The surface of the target that the binder covers is strongly basic. Several arginines and a lysine line it, broken up by a phenylalanine, a tyrosine, a few small polar residues and a pair of prolines. It belongs to an HxlR family transcriptional regulator from Actinomycetes, and the sequence used here may be only one domain of it. HxlR proteins are DNA-binding regulators with a winged-helix fold.

Target sequence: METEDGTSTTPGEPGVTGDRRGDLFSPDCPTRRLLDRLGTKWTSMVVGSLADGGELRFTELRRRAPGISQKMLSTTLQNLVLDGLVARRVEDTVPPRVHYRLTELGASLEIPLSALRDWAQENMARIDDHRTRTEADREVR

The binder was a 93-residue minibinder.

Starting design: SWLEAVLAVPGVELLEYDYDEKYEEAWHKIRYKGHPIYVLAKKNKDNPELFDVEGEVEVDGIDYSHSLIGVKYKDVAKALVALAEVAQALINQ

Predicted starting complex, target first:
């Protein structure tokens, strides 16, 4: 059995005395709120696109994520910037040019996201087949 | 000129603007009476003096979208402001 984290470096660590860190399934858990923000296919596609393409502009990101709306791309990028996962750079031209890239932390997020995308690609046909059979079975006459 | 047309519409606040010369597309984020409006404008394939516009307005957390095909550049922001006004009226209904 794995022990607790094992390193409480300071009395400032509140995790064991409140519900703040220790209950992922609490609606108020900060980690749960982060997962809610990150849990869309669009976040995975944006982070993956930046990992592959480096520094990209809004319209380039939109082309790499077919079907994403302007609002969805804008809000996805805004959340990633606010969370420190994407850096937004404004090139001082007329009109200005805006560029997005992963931060070091954002690049670390691509690791688990790419693994999830790979799993989905490997299992997609099997999952679709099962879903089609299950739907047909529910409609038996 | 893209920027000038947007700024000419009364009550519009420009939040973001990015013109991509490679694709000849302009992306705007504007606000009108508290409503964020998200706009992509690109040249019309059949008439390069006209534009195709995809717009989304958010009113009370609900998204309303509209496409305008073959419109004049000066009319883009006015059309999307009108969409926001109609959407707000429907929600307050």
């Amino acid at each position: 059995m794995e022990t607790e984290d094992g390193t409480s470096t300071t009395p400032g660590e509140p995790g064991v005395t409140g519900d703040r860190r220790g209950d992922l399934f609490s609606p108020d858990c900060p980690t749960r709120r982060l997962l809610d923000r990150l849990g869309t296919k669009w976040t995975s596609m944006v982070v993956g696109s930046l990992a592959d393409g480096g520094e990209l502009r809004f319209t380039e990101l939109r082309r790499r994520a077919p079907g994403i709306s302007q609002k969805m791309l804008s809000t996805t990028l805004q959340n990633l910037v606010l969370d420190g996962l994407v850096a937004r750079r404004v090139e001082d031209t007329v009109p200005p040019r805006v560029h997005y890239r992963l931060t070091e932390l954002g690049a670390s997020l691509e690791i688990p996201l790419s693994a999830l995308r790979d799993w989905a690609q490997e299992n997609m046909a099997r999952i679709d087949d099962h879903r089609t059979r299950t739907e047909a079975d529910r409609e038996v006459r | 000129s893209w920027l000038e047309a947007v700024l000419a519409v009364p009550g519009v606040e420009l939040l973001e603007y990015d013109y991509d010369e490679k694709y000849e597309e302009a992306w705007h984020k504007i606000r009108y009476k508290g409503h964020p409006i998200y706009v992509l404008a690109k040249k019309n394939k059949d008439n390069p003096e006209l534009f195709d516009v995809e717009g989304e307005v958010e009113v009370d957390g609900i998204d309303y979208s509209h496409s305008l095909i073959g419109v004049k550049y000066k009319d883009v922001a006015k059309a999307l402001v009108a969409l926001a006004e109609v959407a707000q009226a429907l929600i307050n209904q």

Every structure described here, and every gain, loss or tie, was computed; none was measured in a laboratory.

On the target, helices supplied F58, T59, E60, R62, R63, Q70, K71 and S74, strands supplied R88, V98 and Y100, and loops supplied R57, S69, P95 and P96. The binder met them mainly with its strands. On its first strand, E16 paired with R88, D18 with R57, and D20 hydrogen-bonded to T59. On the second, E25 paired with R63 while W27 lay against F58 and S74. On the third, Y38 covered Q70, K71 and S74, and L40 sat against R62 and Q70. On the fourth and fifth, E54 paired with R62, and E58 and D63 both paired with K71. Each candidate below changed the best design so far, called the working design.

The first candidate carried Y38T, in the middle of the binder's third strand. The binder with Y38T should bind the target far less avidly than the working design, according to the prediction. Y38 had spread its ring over the target's Q70, K71 and S74; with T38, the model could not settle on a reliable placement of the binder. Threonine is much smaller and has no ring, so it probably could not fill the same space. The working design kept Y38.

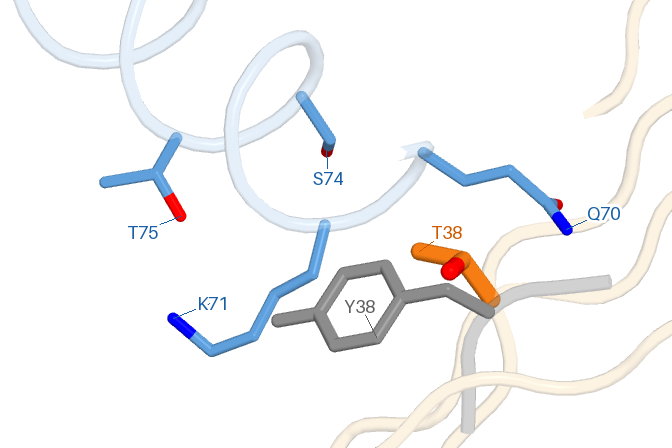
Close-up of Y38T, with the old side chain gray, the new one orange and the target's Q70, K71, S74 and T75 blue. Throughout, dashed lines are the polar contacts of just the one model drawn; the discussion ignores those that don't recur across predictions.

Next came E54L, on the fourth strand. Predicted binding after E54L was about the same. E54 had made a salt bridge to the target's R62 and a side-chain hydrogen bond to Q70. L54 could make neither, but its backbone now hydrogen-bonded to Q70. That new bond may have offset part of the loss. A tie was not enough to replace the working design, so E54 stayed.

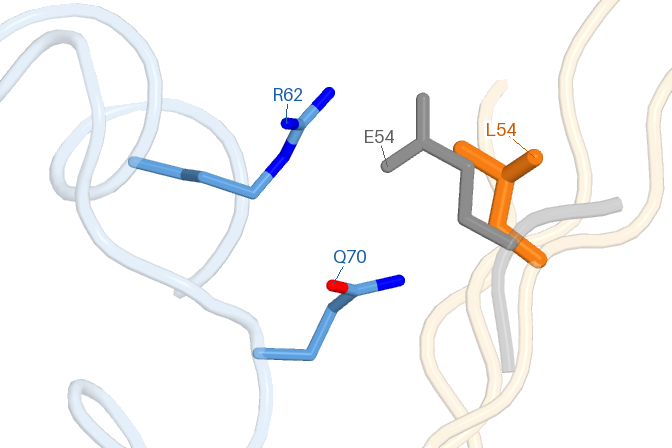
Close-up of E54L beside the target's R62 and Q70.

The D20W candidate changed the first strand. For the D20W variant, predicted affinity for the target relative to the working design fell. D20 had hydrogen-bonded to the target's T59, with the like charge of E60 nearby. W20 touched T59, E60 and R63, yet the hydrogen bond was gone, and the neighboring E21 lost its salt bridges to R57 and R97. A bulky, uncharged ring was probably a poor trade for an acid among arginines. D20 was retained.

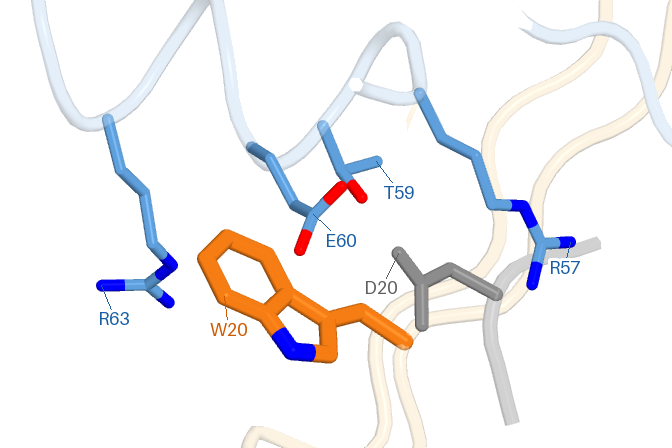
Close-up of D20W beside the target's R57, T59, E60 and R63.

W27F exchanged one aromatic residue for a smaller one on the second strand. The binder with W27F should bind the target more avidly than the working design, the prediction said. W27 had rested on the target's F58 and S74; F27 kept both and also reached Q70. The backbones of Y38 and E54 gained hydrogen bonds to Q70, although L40 lost its packing there. The smaller ring may simply have fitted well while staying aromatic. W27F was carried forward, so F27 was now part of the working design.

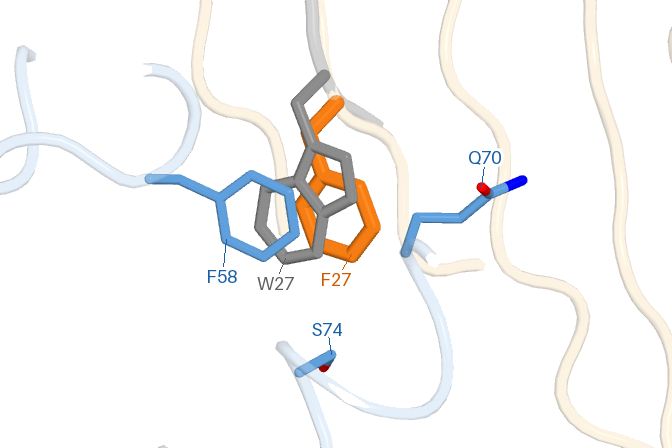
Close-up of W27F beside the target's F58, Q70 and S74.

The next candidate combined E21Q + F27M + E54I + E56Y, one swap in a loop, one on the second strand and two on the fourth. Predicted binding after these four swaps was far weaker. Before them, E21 paired with the target's R97, F27 lay on F58, Q70 and S74, E54 paired with R62, and E56 hydrogen-bonded to S69 and to the backbone of Q70 and K71. Afterward the model gave no dependable arrangement of the two proteins. Three acids had been removed opposite a basic surface, which may have contributed, but the swaps came together and none can be blamed alone. The working design was unchanged.

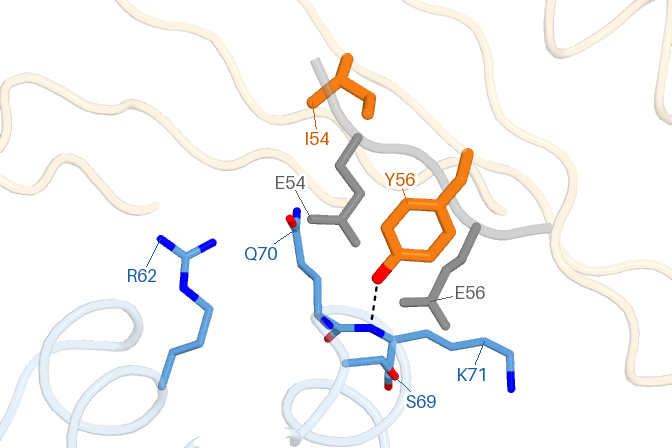
Close-up of E56Y and E54I beside the target's R62, S69, Q70 and K71.

Another combination followed: D20N + Y23M + L40E + D63N, spread over the first strand, a loop, the third strand and the fifth. For this variant, predicted affinity relative to the working design fell by a large margin. D20 had touched R57 and T59, Y23 had covered E60 and R63, L40 had lain against R62, and D63 had paired with K71. None of these contacts could be read with confidence afterward. The set removed two negative charges and one aromatic ring, but the result does not say which change mattered. All four original residues stayed.

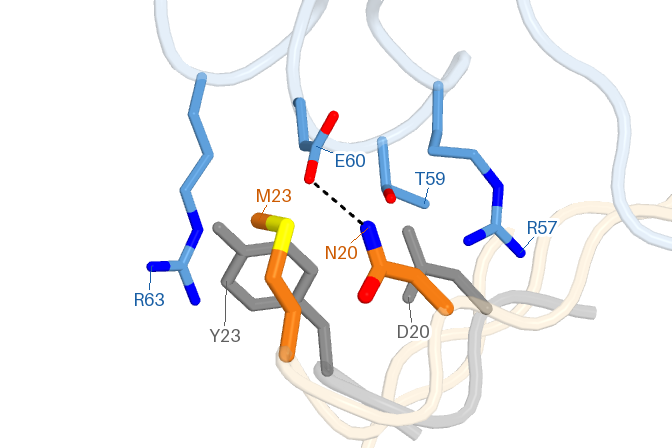
Close-up of D20N and Y23M beside the target's R57, T59, E60 and R63.

Y38G returned to the third strand and removed the side chain almost entirely. The binder with Y38G should bind the target less avidly than the working design, by prediction. Y38 had covered Q70, K71, S74 and T75; G38 kept only its backbone hydrogen bond to Q70. The whole binder shifted, and L3 and L14 came to rest on the target's prolines. Those new contacts apparently did not make up for the missing ring. Y38 remained.

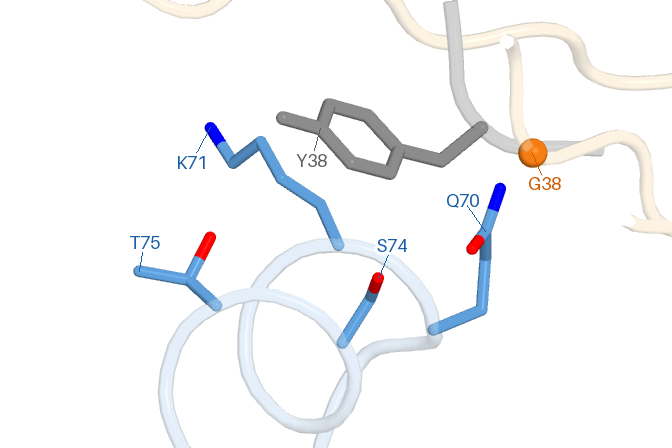
Close-up of Y38G beside the target's Q70, K71, S74 and T75.

E85R reversed a charge on the binder's second helix. Predicted binding after E85R was about the same. Neither E85 nor R85 had a lasting contact with the target, so a tie was unsurprising. The swap was not adopted.

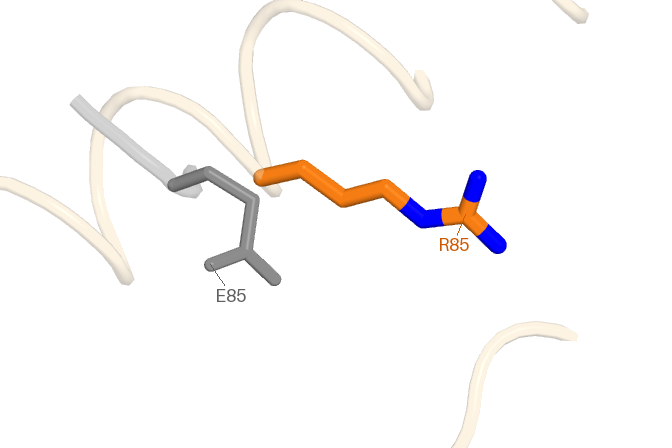
Close-up of E85R, with no target residue close enough to be drawn.

E25Q, on the second strand, replaced an acid with its neutral look-alike. For the E25Q variant, predicted affinity relative to the working design fell steeply. E25 had paired with the target's R63 and packed against T59; Q25 held on to neither. E16 gained contacts with V98 and Y100, but Y23 lost its contact with E60. Losing both the charge and the contact at position 25 is the likeliest reason for the drop. E25 was kept.

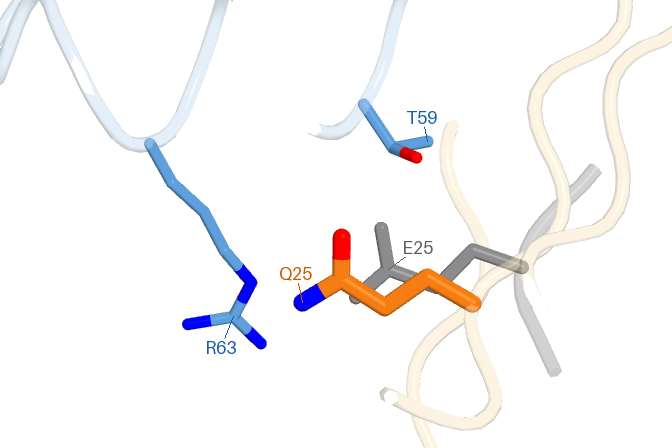
Close-up of E25Q beside the target's T59 and R63.

K74E was another charge reversal on the second helix. The binder with K74E should bind the target about as avidly as the working design, according to the model. Position 74 did not touch the target before or after. Y19 lost its packing on P95, so that contact may matter little. K74 stayed.

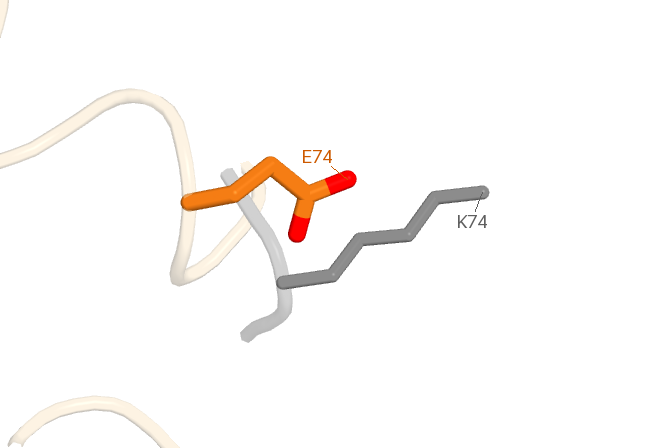
Close-up of K74E, with no target residue close enough to be drawn.

I30V trimmed a side chain on the second strand. Predicted binding after I30V was about the same. Neither I30 nor V30 met the target steadily, and the two are similar greasy residues. I30 stayed.

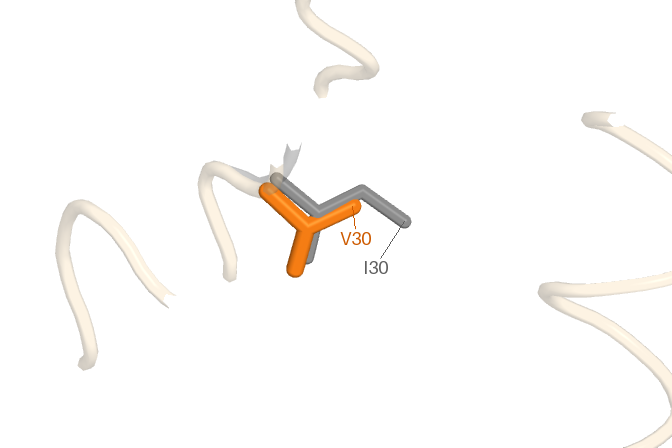
Close-up of I30V, with no target residue close enough to be drawn.

A further candidate joined E21L + Y23W in a loop to G55A + E58D on the fourth strand. For this variant, predicted affinity relative to the working design fell. L21 lost the salt bridge to R97, and W23 kept R63 but not E60. G55 had only grazed Q70, and A55 did not reach it. D58, still acidic, kept both its packing and its salt bridge to K71. E16 gained a salt bridge to R88 and a hydrogen bond to Y100, yet the total was worse. The lost charge at position 21 may have contributed, though the set does not isolate it. None of the four was carried forward.

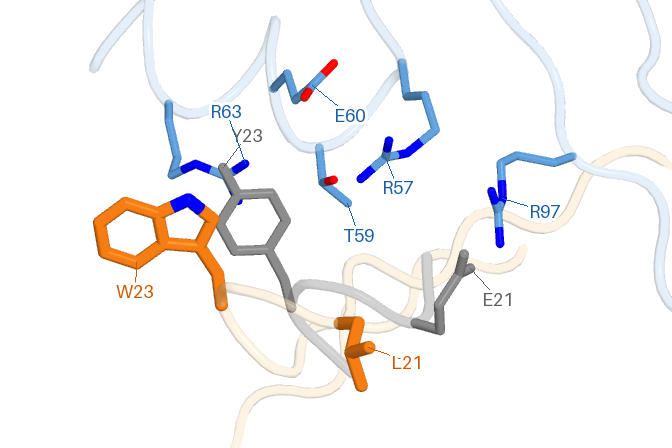
Close-up of Y23W and E21L beside the target's R57, T59, E60, R63 and R97.

D63L tested the fifth strand. The binder with D63L should bind the target about as avidly as the working design, by prediction. D63 had both packed against and paired with K71; L63 kept the packing and lost the charge pair. E58 also pairs with K71, which may explain why this loss was tolerated. D63 stayed.

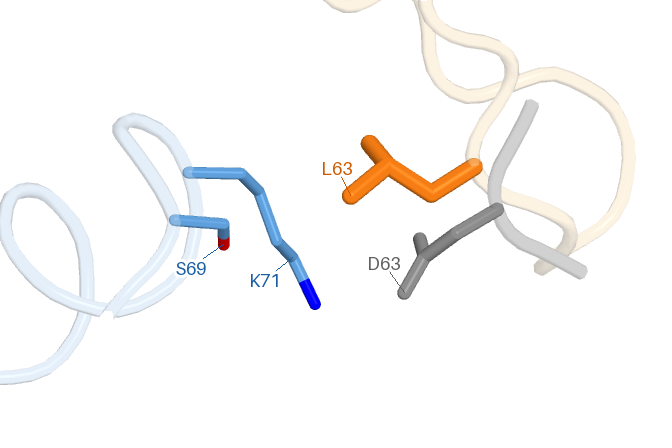
Close-up of D63L beside the target's S69 and K71.

The next candidate carried E16Q + H66F + A84V + E85R, on the first strand, the fifth strand and, for the final two, the second helix. Predicted binding after these swaps was far stronger. E16 had only brushed R88 and Y100, whereas Q16 packed against V98 and hydrogen-bonded to Y100. The other three positions had no steady contact with the target. Elsewhere, L3 reached P95 and D18 packed on R57 and F58. E85R alone had been level, so it probably did not produce the gain by itself; the contacts point toward Q16, but H66F and A84V were never separated from it. All four swaps entered the working design.

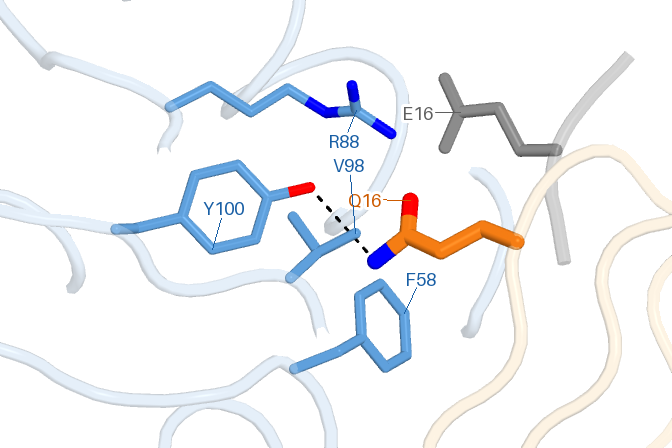
Close-up of E16Q beside the target's F58, R88, V98 and Y100.

D18I + D20W + E25V + Y38H then changed four contact positions across the first three strands. For this variant, predicted affinity relative to the working design fell by a large margin. D18 had paired with R57 and hydrogen-bonded to T59, D20 had paired with R57 and R63, E25 had paired with R62 and R63, and Y38 had covered Q70, K71 and S74. The variant had no trustworthy bound arrangement. Removing three acids facing arginines is a plausible cause, but Y38H changed too, so the blame is shared. The working design stood.

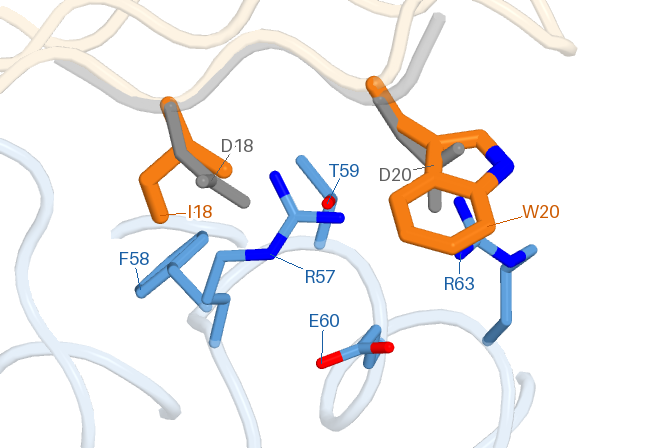
Close-up of D20W and D18I, with the variant laid onto the earlier design's pose, beside the target's R57, F58, T59, E60 and R63.

Q16F + Y19D + K29Q + V39T spanned the first, second and third strands. The binder with these swaps should bind the target less avidly than the working design, the prediction said. F16 gained packing on F58 but gave up the hydrogen bond to Y100. D19 kept the backbone bond to R57, and Q29 kept the hydrogen bond to S74. T39 lost the backbone bond to Q70, and L3 lost P95. Fewer polar links may account for the drop, though no single swap can be named. All four were dropped.

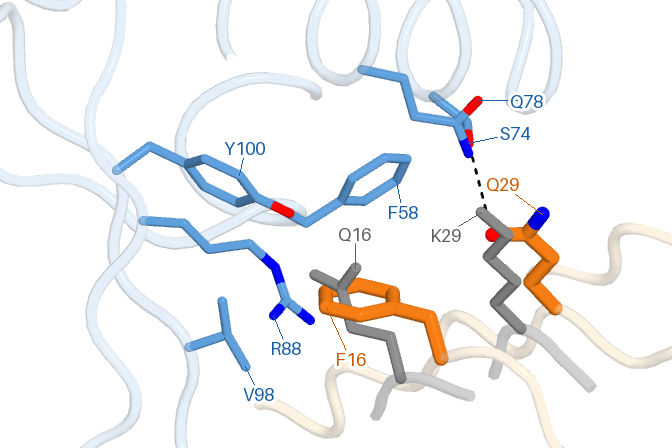
Close-up of Q16F and K29Q beside the target's F58, S74, Q78, R88, V98 and Y100.

E25M + F27W + H28F + L80M changed the second strand and the second helix. Predicted binding after these swaps was about the same. M25 lost the salt bridges to R62 and R63 but still packed against T59 and R63, while W27 covered F58, Q70 and S74 and hydrogen-bonded to Q70. F28 only skimmed Q70, and position 80 stayed clear of the target. The extra reach of W27 may have balanced the charge lost at position 25. The working design was not replaced.

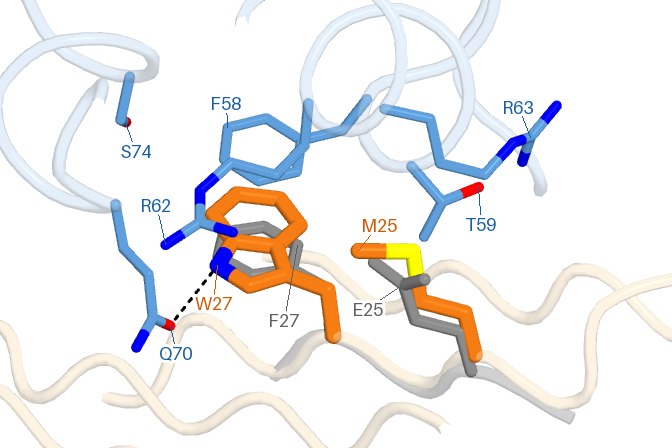
Close-up of F27W and E25M beside the target's F58, T59, R62, R63, Q70 and S74.

The best design overall was therefore the start with W27F, E16Q, H66F, A84V and E85R, predicted to bind far more strongly than the starting design.

Final design: SWLEAVLAVPGVELLQYDYDEKYEEAFHKIRYKGHPIYVLAKKNKDNPELFDVEGEVEVDGIDYSFSLIGVKYKDVAKALVALVRVAQALINQ

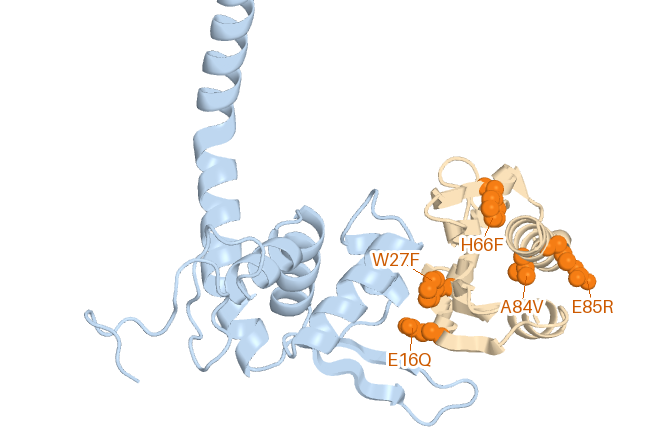
The whole final complex, with the target pale blue, the binder pale orange, and the side chains that differ from the start shown as orange spheres.

What the predictions favor for this target is a binder that answers its basic surface with acids and covers Q70, K71 and S74 with an aromatic ring. Position 38 gave the clearest lesson: tyrosine was favored, threonine and glycine each lost on their own, and histidine appeared only in a losing set. Position 25 should keep hold of T59 and R63. Glutamate did so with charge, and glutamine failed alone; methionine kept the packing and came out level, but only with companions. At position 20, aspartate was favored over tryptophan. D18 made many contacts with R57 and T59 and is worth keeping, although it was never tested alone.

Position 27 calls for an aromatic residue. Phenylalanine beat tryptophan in the first comparison, yet tryptophan was level later among other swaps, so the preference is modest. At position 16, a polar side chain that can reach Y100 looks promising, with its share of the credit unproven. Positions 54 and 63 were more forgiving, since leucine was level at each. Positions 30, 74 and 85, away from the target, changed little when altered singly. The main things to avoid are shrinking Y38, letting position 25 lose its contacts, and stripping several acids from the arginine-facing strands at once.